# Tuning a minibinder against a thermonuclease family protein

The target is a thermonuclease family protein from Enterobacteriaceae.

Target sequence: MRVRLYGIDAPESKQAWGQKSKQALSTAVAGKTVKVVNHGPDVYGRELGTIWLDGYDINASMVDSGLAWVYRFQDEAVVPSYIKFDTGAKNASIGLWSDKSPIPPWEWRQINKKTEKPEKKTPRPNW

Starting binder sequence: QPVTLEEVIAEYRAAREKHGPGPRRFGGNLEIELVFASSLSRREQRRERRRIEREIREAYKRGLPVVYEMRVSPDAVRRSPRAQ

In silico complex, binder last:
Amino acid sequence: MRVRLYGIDAPESKQAWGQKSKQALSTAVAGKTVKVVNHGPDVYGRELGTIWLDGYDINASMVDSGLAWVYRFQDEAVVPSYIKFDTGAKNASIGLWSDKSPIPPWEWRQINKKTEKPEKKTPRPNW
Amino acid sequence: QPVTLEEVIAEYRAAREKHGPGPRRFGGNLEIELVFASSLSRREQRRERRRIEREIREAYKRGLPVVYEMRVSPDAVRRSPRAQ
């Protein structure tokens, strides 16, 4: 069963901090038993959830460690209690915030869509 | 201070009330893969999967989250192509 982490957005695999973010999440939870607060499907049928391990909100810890951004909808944080972790990580220059001008994942995706050209002849689906 | 499980559930309910019923776009690109305990047979795993999935759909109709425990796959973390 697949669960998408509710309320956060992490750097993409090829983006700065993307591999470190993925590795940190794996190190924290892989092979362990977690509690899942399942929020139901998104508009694409993907299950959304908040992951709990040892009394800690893992989604929040990703933000607190500068490994993910707070997810916002219409300029509002989807999980308002994550804002303090986002602010704390920024102020301490933790993780991705050690970069002077970090690019949000949603901007990085748009930039990479614009720079992708067919002359490279990559047999990739459009994702 | 630490977010409690009760606060997470309360925030979900508040968001559900604020934005109304229906699917949400409230997650980014990270996913984990959950697996059943290795002590379960494949038949037992399929039965348990169907049970959890039914609970999730029934709770969603009532505006409630489902809380369950599962093991995270050792190769668990991936990016989803639909991260918007």

All structures and binding effects here are computed predictions that would take experiments to confirm.

## Step 1: E31S+Y68R

If the starting design acquires E31S+Y68R, which way does binding move? Probably nowhere, so it remains the working design. On the binder's second strand, Tyr68 rests against target Val36 and Asn38 and hydrogen bonds to the latter, while arginine keeps only the backbone bond to Val36. On the first strand, Ser31 trades target Val3 for Arg2. A new salt bridge from binder Glu33 to that arginine may offset the losses.

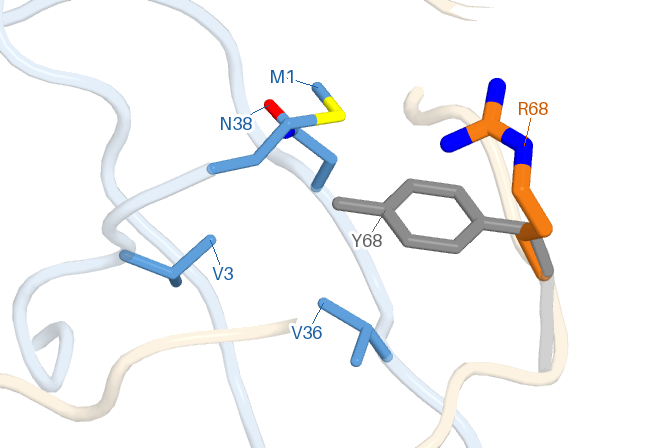
Y68R, with the old side chain in gray, the new one in orange, and target Met1, Val3, Val36 and Asn38 in blue. Here and below, any dashes link polar atoms that lie close in one sampled model; the description keeps to bonds found in a majority of the models.

## Step 2: G27P

Does G27P enhance binding? Yes, predicted binding improves, and the mutation is carried forward. Binder Gly27 sits in a loop and only grazes the target. Proline settles against target Tyr71, and its backbone hydrogen bonds to target Arg109. The ring adds nonpolar surface and restricts a flexible backbone, either of which could explain the gain.

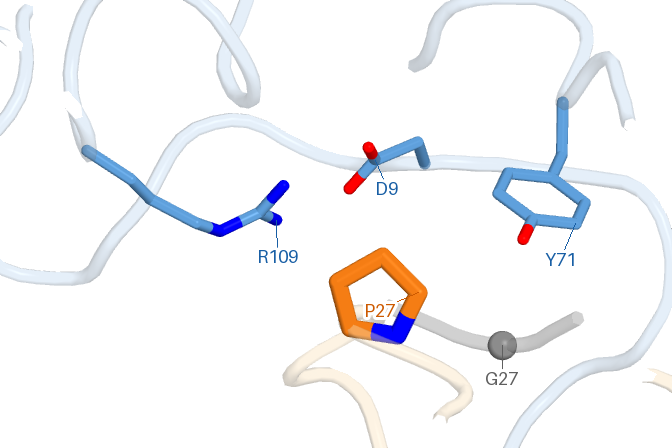
G27P near target Asp9, Tyr71 and Arg109, with the old binder overlaid on the new pose.

## Step 3: F26H

Does F26H improve recognition of the target? No, modelled recognition is unaffected, and Phe26 stays. Both rings at this loop position lie against target Tyr6, Leu48 and Tyr71. Histidine loses contact with target Leu5 but hydrogen bonds to the backbone of target Gly7, apparently an even trade.

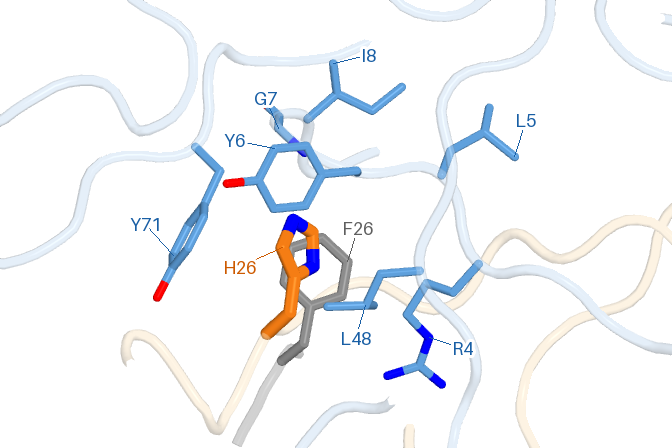
F26H among target Leu5, Tyr6, Gly7, Leu48 and Tyr71.

## Step 4: P65M

Would P65M make the binder better? Probably not; it looks worse and is dropped. Binder Pro65, just before the second strand, touches target Val37, and methionine also reaches Asn38 and His39. Elsewhere, however, binder Lys18 loses its salt bridge to target Glu76. That loss, or the removal of proline's rigidity, may outweigh the added contact.

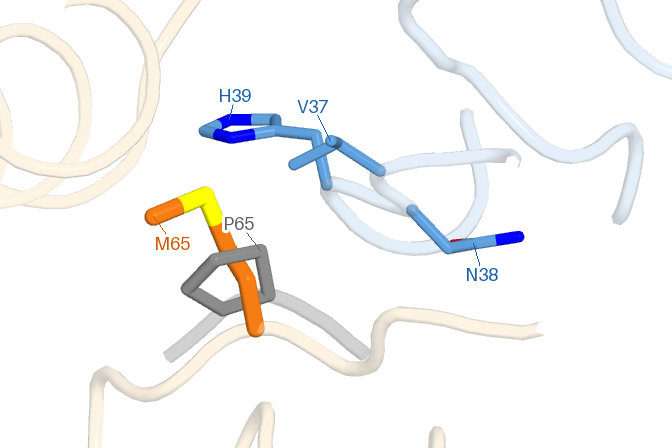
P65M beside target Val37, Asn38 and His39.

## Step 5: L5E+F26H

With L5E+F26H, does the binder become less sticky? No, it is predicted to become stickier, and both mutations join the working design. On the first helix, Leu5 touches target Trp52. Glutamate keeps that contact, adds target Val37 and forms a salt bridge with target Lys35. Binder His26 again bonds to the backbone of target Gly7. Since F26H alone is neutral, the new charge pair is the likelier cause, though the mutations could cooperate.

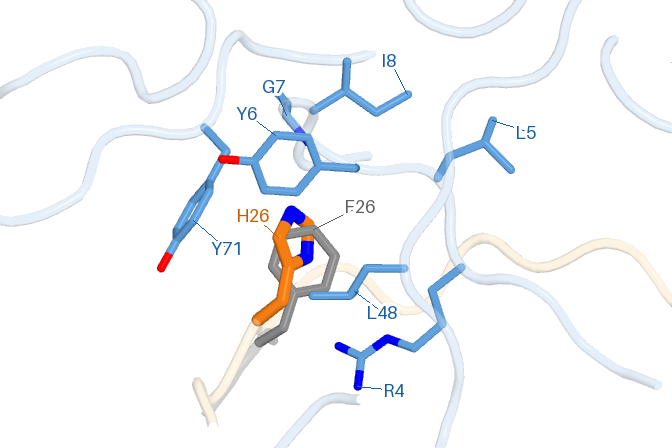
F26H with target Arg4, Tyr6, Gly7, Leu48 and Tyr71.

## Step 6: N29P+E33S

Which way does binding move if the working design acquires N29P+E33S? It is expected to stay flat, so neither is kept. The binder's loop residue Asn29 hydrogen bonds to target Glu12, whereas proline nestles against target Ala10, Pro11 and Glu12. On the first strand, Ser33 largely gives up glutamate's contact with target Arg2. These changes may cancel, or each may matter little.

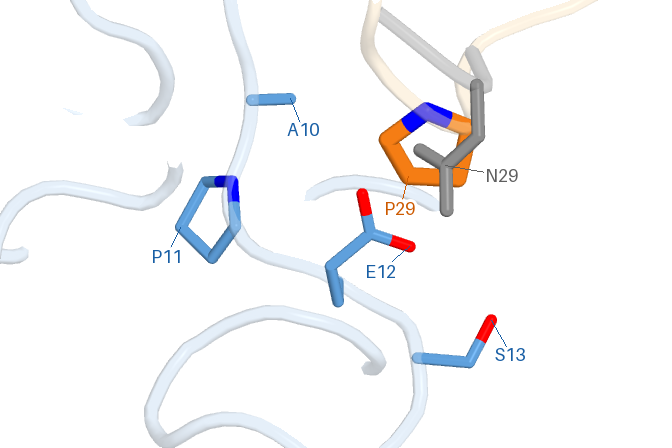
N29P beside target Ala10, Pro11, Glu12 and Ser13.

## Step 7: A15L+R24L

Does A15L+R24L enhance binding? No, computed binding is unaltered, and the pair is set aside. In the first helix, Leu15 meets target Val78, which alanine hardly reaches. In the loop, Leu24 keeps arginine's backbone bond to target Val43 and adds contact with target Phe73. Losses elsewhere, including binder Val8 against target Thr50, may cancel the extra hydrophobic contact.

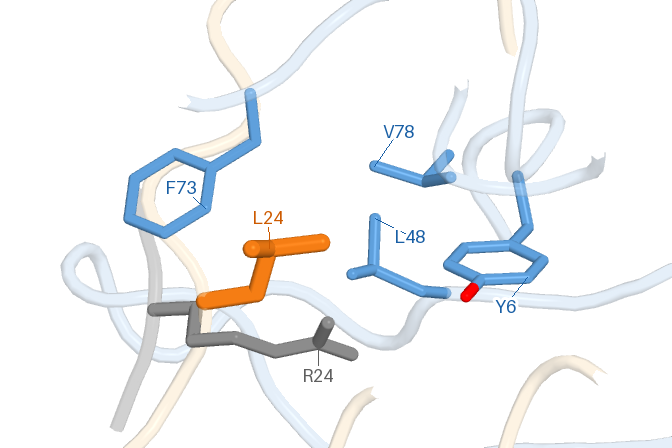
R24L with target Tyr6, Leu48, Phe73 and Val78.

## Step 8: V3P+R49E

Does V3P+R49E improve recognition? No, predicted recognition worsens sharply, and the pair is rejected. Near the binder's N-terminus, Pro3 touches target Ser81, Tyr82 and Phe85 just as valine does. On the second helix, Glu49 reverses the charge but keeps arginine's contact with target Met1. Binder Val8 and Glu11 both lose target Val79, suggesting a shifted first helix, but this step cannot say which mutation is responsible.

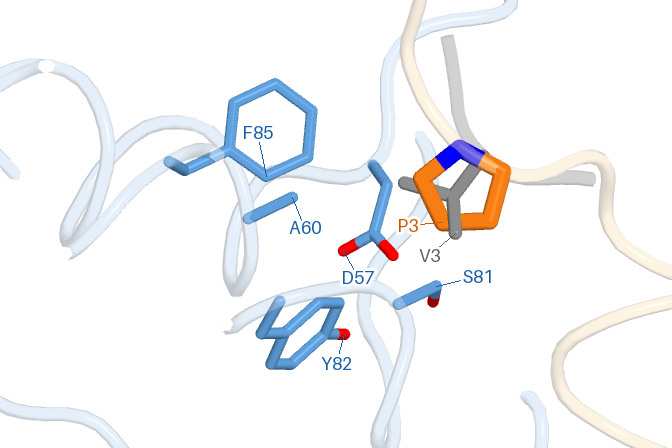
V3P beside target Ser81, Tyr82 and Phe85.

## Step 9: V3P+R71T

Would V3P+R71T make the binder better? Probably not; it looks far worse and is discarded. Binder Pro3 again keeps valine's partners. On the second strand, Thr71 still touches target Gly31 but swaps arginine's hydrogen bond to that backbone for one to target Thr33. Binder Val8 again loses target Val79, and suspicion falls on the shared V3P.

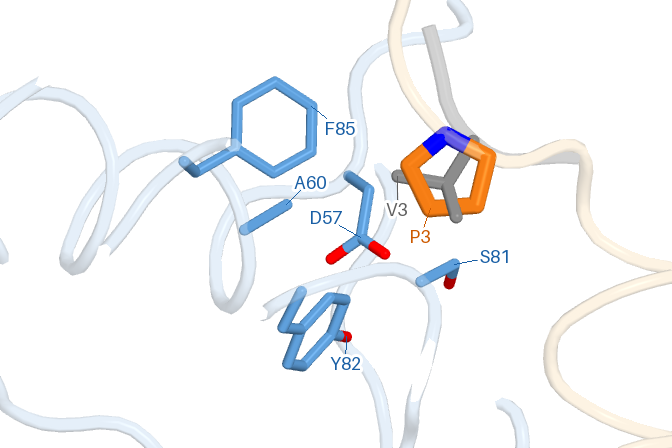
V3P with target Asp57, Ala60, Ser81, Tyr82 and Phe85.

## Step 10: R25K

Does R25K leave the binder less sticky? No, it is predicted to be about equally sticky, and Arg25 stays. Both long, positive side chains at this loop position lie along target Val43 and Tyr44. Lysine loses the hydrogen bond to Tyr44 while its backbone gains one to target Tyr71, which fits a conservative swap.

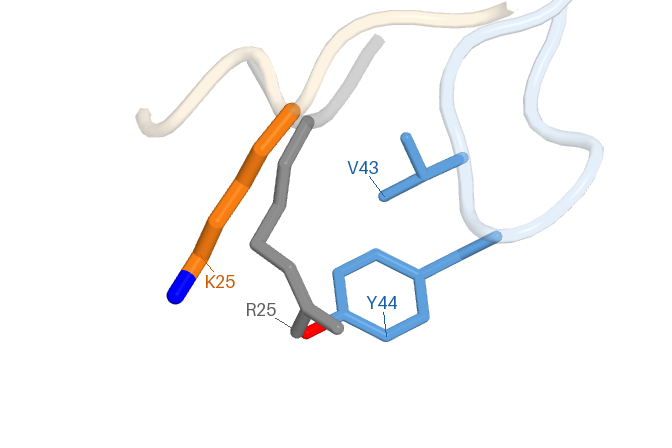
R25K beside target Val43 and Tyr44.

## Step 11: V3P+N29P

If the working design takes on V3P+N29P, where does binding go? Steeply downward, most likely, so neither is adopted. Binder Pro3 keeps target Ser81 and Phe85 but loses Tyr82, and Pro29 again exchanges a hydrogen bond for contact with target Ala10 through Glu12. N29P is tolerated alongside E33S in step 6, which points further toward V3P.

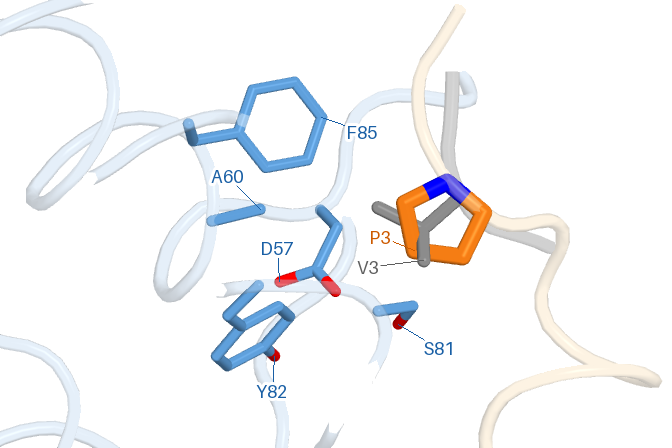
V3P near target Ser81, Tyr82 and Phe85.

## Step 12: V3P

Does V3P alone enhance binding? No, it greatly reduces predicted binding, so Val3 stays. This mutation is enough to account for the drops in steps 8, 9 and 11. Its own contacts don't explain why, since proline still meets target Ser81, Tyr82 and Phe85. Every V3P variant, though, separates binder Val8 from target Val79. Proline's constrained backbone may change how the adjoining helix sits.

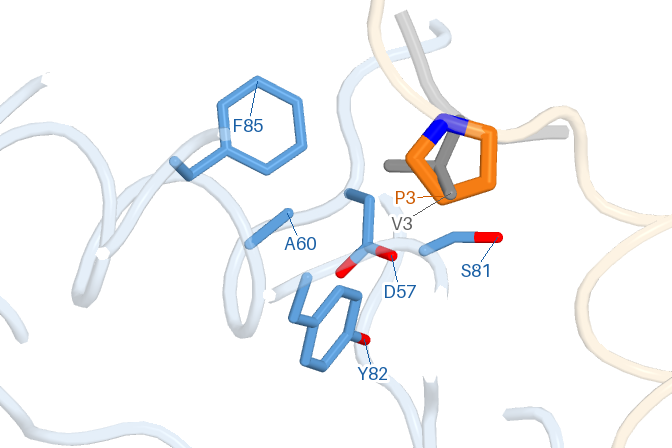
V3P shown with target Asp57, Ala60, Ser81, Tyr82 and Phe85.

## Step 13: P23A+H26F

Does P23A+H26F confer better recognition? No, modelled recognition holds level, and the working design is unchanged. In the binder's loop, Ala23 touches target Phe73 where proline touches Val43. Phe26 gives up histidine's hydrogen bonds to target Arg4 and Gly7 but stays against Tyr6, Leu48 and Tyr71. As in step 3, either ring seems to suit this site.

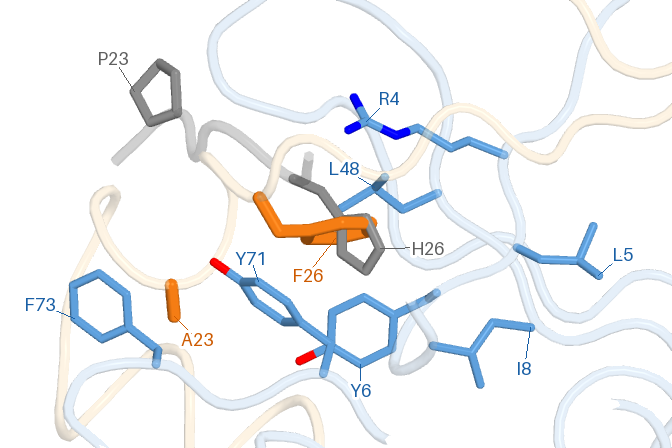
H26F and P23A with target Arg4, Tyr6, Leu48, Tyr71 and Phe73.

## Step 14: I56V

Would I56V make for a better binder? Probably not; it looks unchanged, and Ile56 is retained. This residue on the second helix rests on target Asn38. Valine, one carbon smaller and similarly branched, preserves the contact, so the extra carbon appears dispensable.

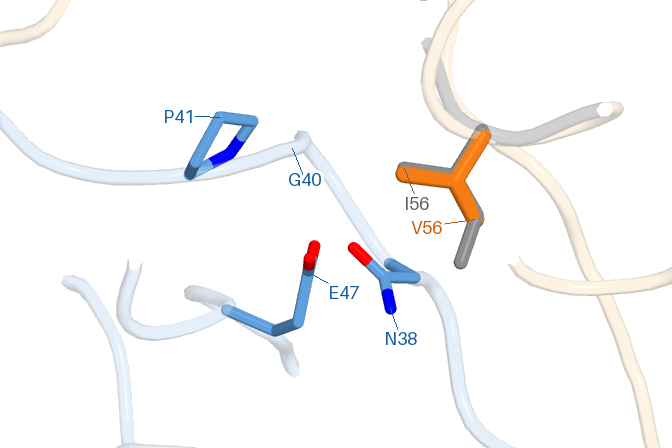
I56V near target Asn38, Gly40, Pro41 and Glu47.

## Step 15: I56Y

With I56Y, does the binder become less sticky? Yes, far less by prediction, and the mutation is dropped. Tyrosine leaves isoleucine's partner, target Asn38, to touch and hydrogen bond with target Glu47. Meanwhile binder Phe36 and Arg49 both lose target Met1. Given that valine is tolerated, the ring is probably too bulky, disturbing its surroundings more than a hydrogen bond can repay.

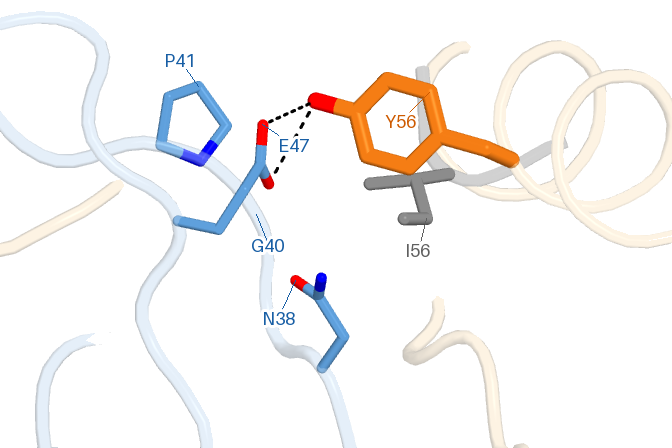
I56Y near target Asn38, Gly40, Pro41 and Glu47.

## Step 16: E33Y

In which direction would E33Y move binding? Probably neither, so Glu33 stays. On the first strand, tyrosine lies against target Arg2 as glutamate does. Together with the serine in step 6, this suggests that position 33 has little need for a particular size or charge.

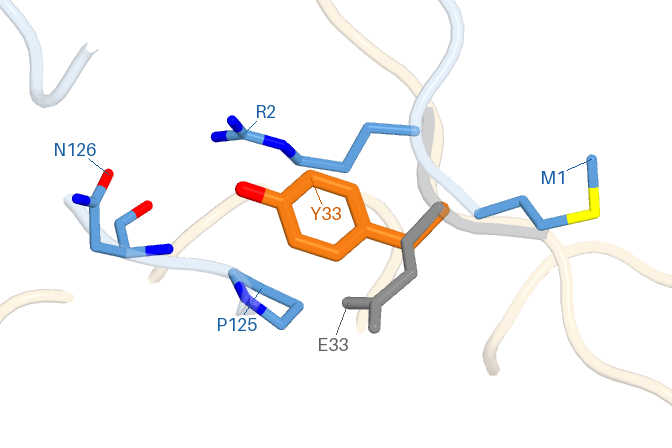
E33Y with target Met1, Arg2, Pro125 and Asn126.

## Step 17: I9Y+E69S

Does I9Y+E69S improve recognition? No, computed recognition is far worse, and both are discarded. On the first helix, Tyr9 contacts target His39 in place of isoleucine's partner, Val37. On the second strand, Ser69 scarcely reaches target Lys35, which glutamate lies against. Either the added bulk or the loss of an acid near that lysine could be costly, and the pair doesn't separate them.

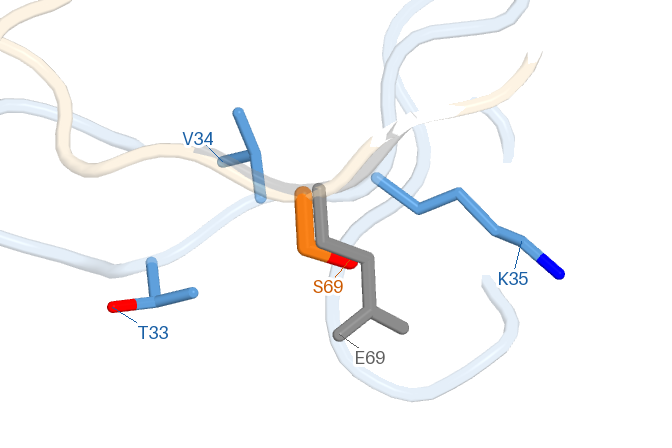
E69S beside target Thr33, Val34 and Lys35.

## Step 18: P27F+V72Y

Would P27F+V72Y make the binder better? Probably not; it looks worse and is not kept. In the loop, Phe27 leans on target Tyr44 and replaces proline's packing against target Tyr71 with a backbone hydrogen bond. On the second strand, Tyr72 keeps valine's backbone bonds and gains a hydrogen bond to target Ser26, but loses target Val34. Binder Leu34 also loses its packing with target Met1 and Val36. A looser loop, a crowded strand or both may be responsible.

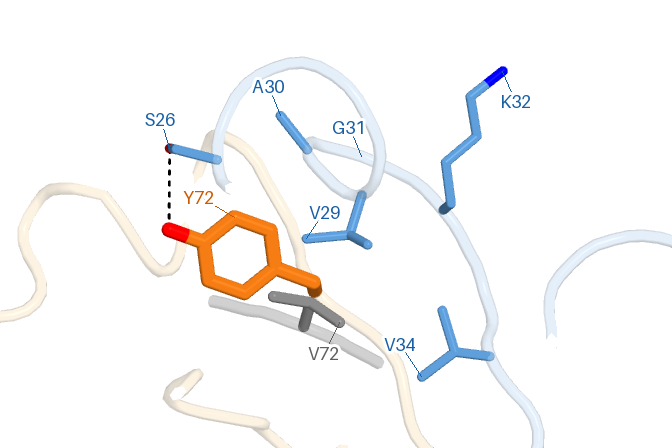
V72Y among target Ser26, Val29, Ala30, Gly31, Lys32 and Val34.

## What this target wants from a binder

The best design carries L5E+F26H+G27P and is predicted to bind far better than the starting one.

Final binder sequence: QPVTEEEVIAEYRAAREKHGPGPRRHPGNLEIELVFASSLSRREQRRERRRIEREIREAYKRGLPVVYEMRVSPDAVRRSPRAQ

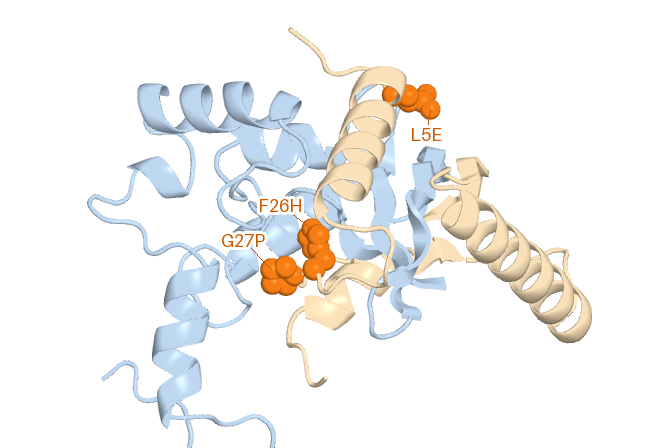
The final complex, with the target in pale blue, the binder in pale orange and the side chains that differ from the start as orange spheres.

The modelled interface rests on backbone pairing: binder Leu30, Ile32 and Leu34 bond to target Leu5, Val3 and Met1, while binder Val66, Tyr68, Met70 and Val72 follow the target strand from Asn38 back to Gly31. On that frame, the predictions favor proline at binder position 27 against target Tyr71 and, probably, glutamate at position 5 beside target Lys35. They accept histidine or phenylalanine at 26, arginine or lysine at 25, a compact branched side chain at 56 and varied residues at 33.

The predictions also favor keeping binder Val3 and Pro65, and weigh heavily against proline at 3 and tyrosine at 56. I9Y+E69S and P27F+V72Y are disfavored as pairs. Larger side chains often reach new partners without any predicted benefit, and the models instead appear to reward a stiffened loop and a well-placed complementary charge.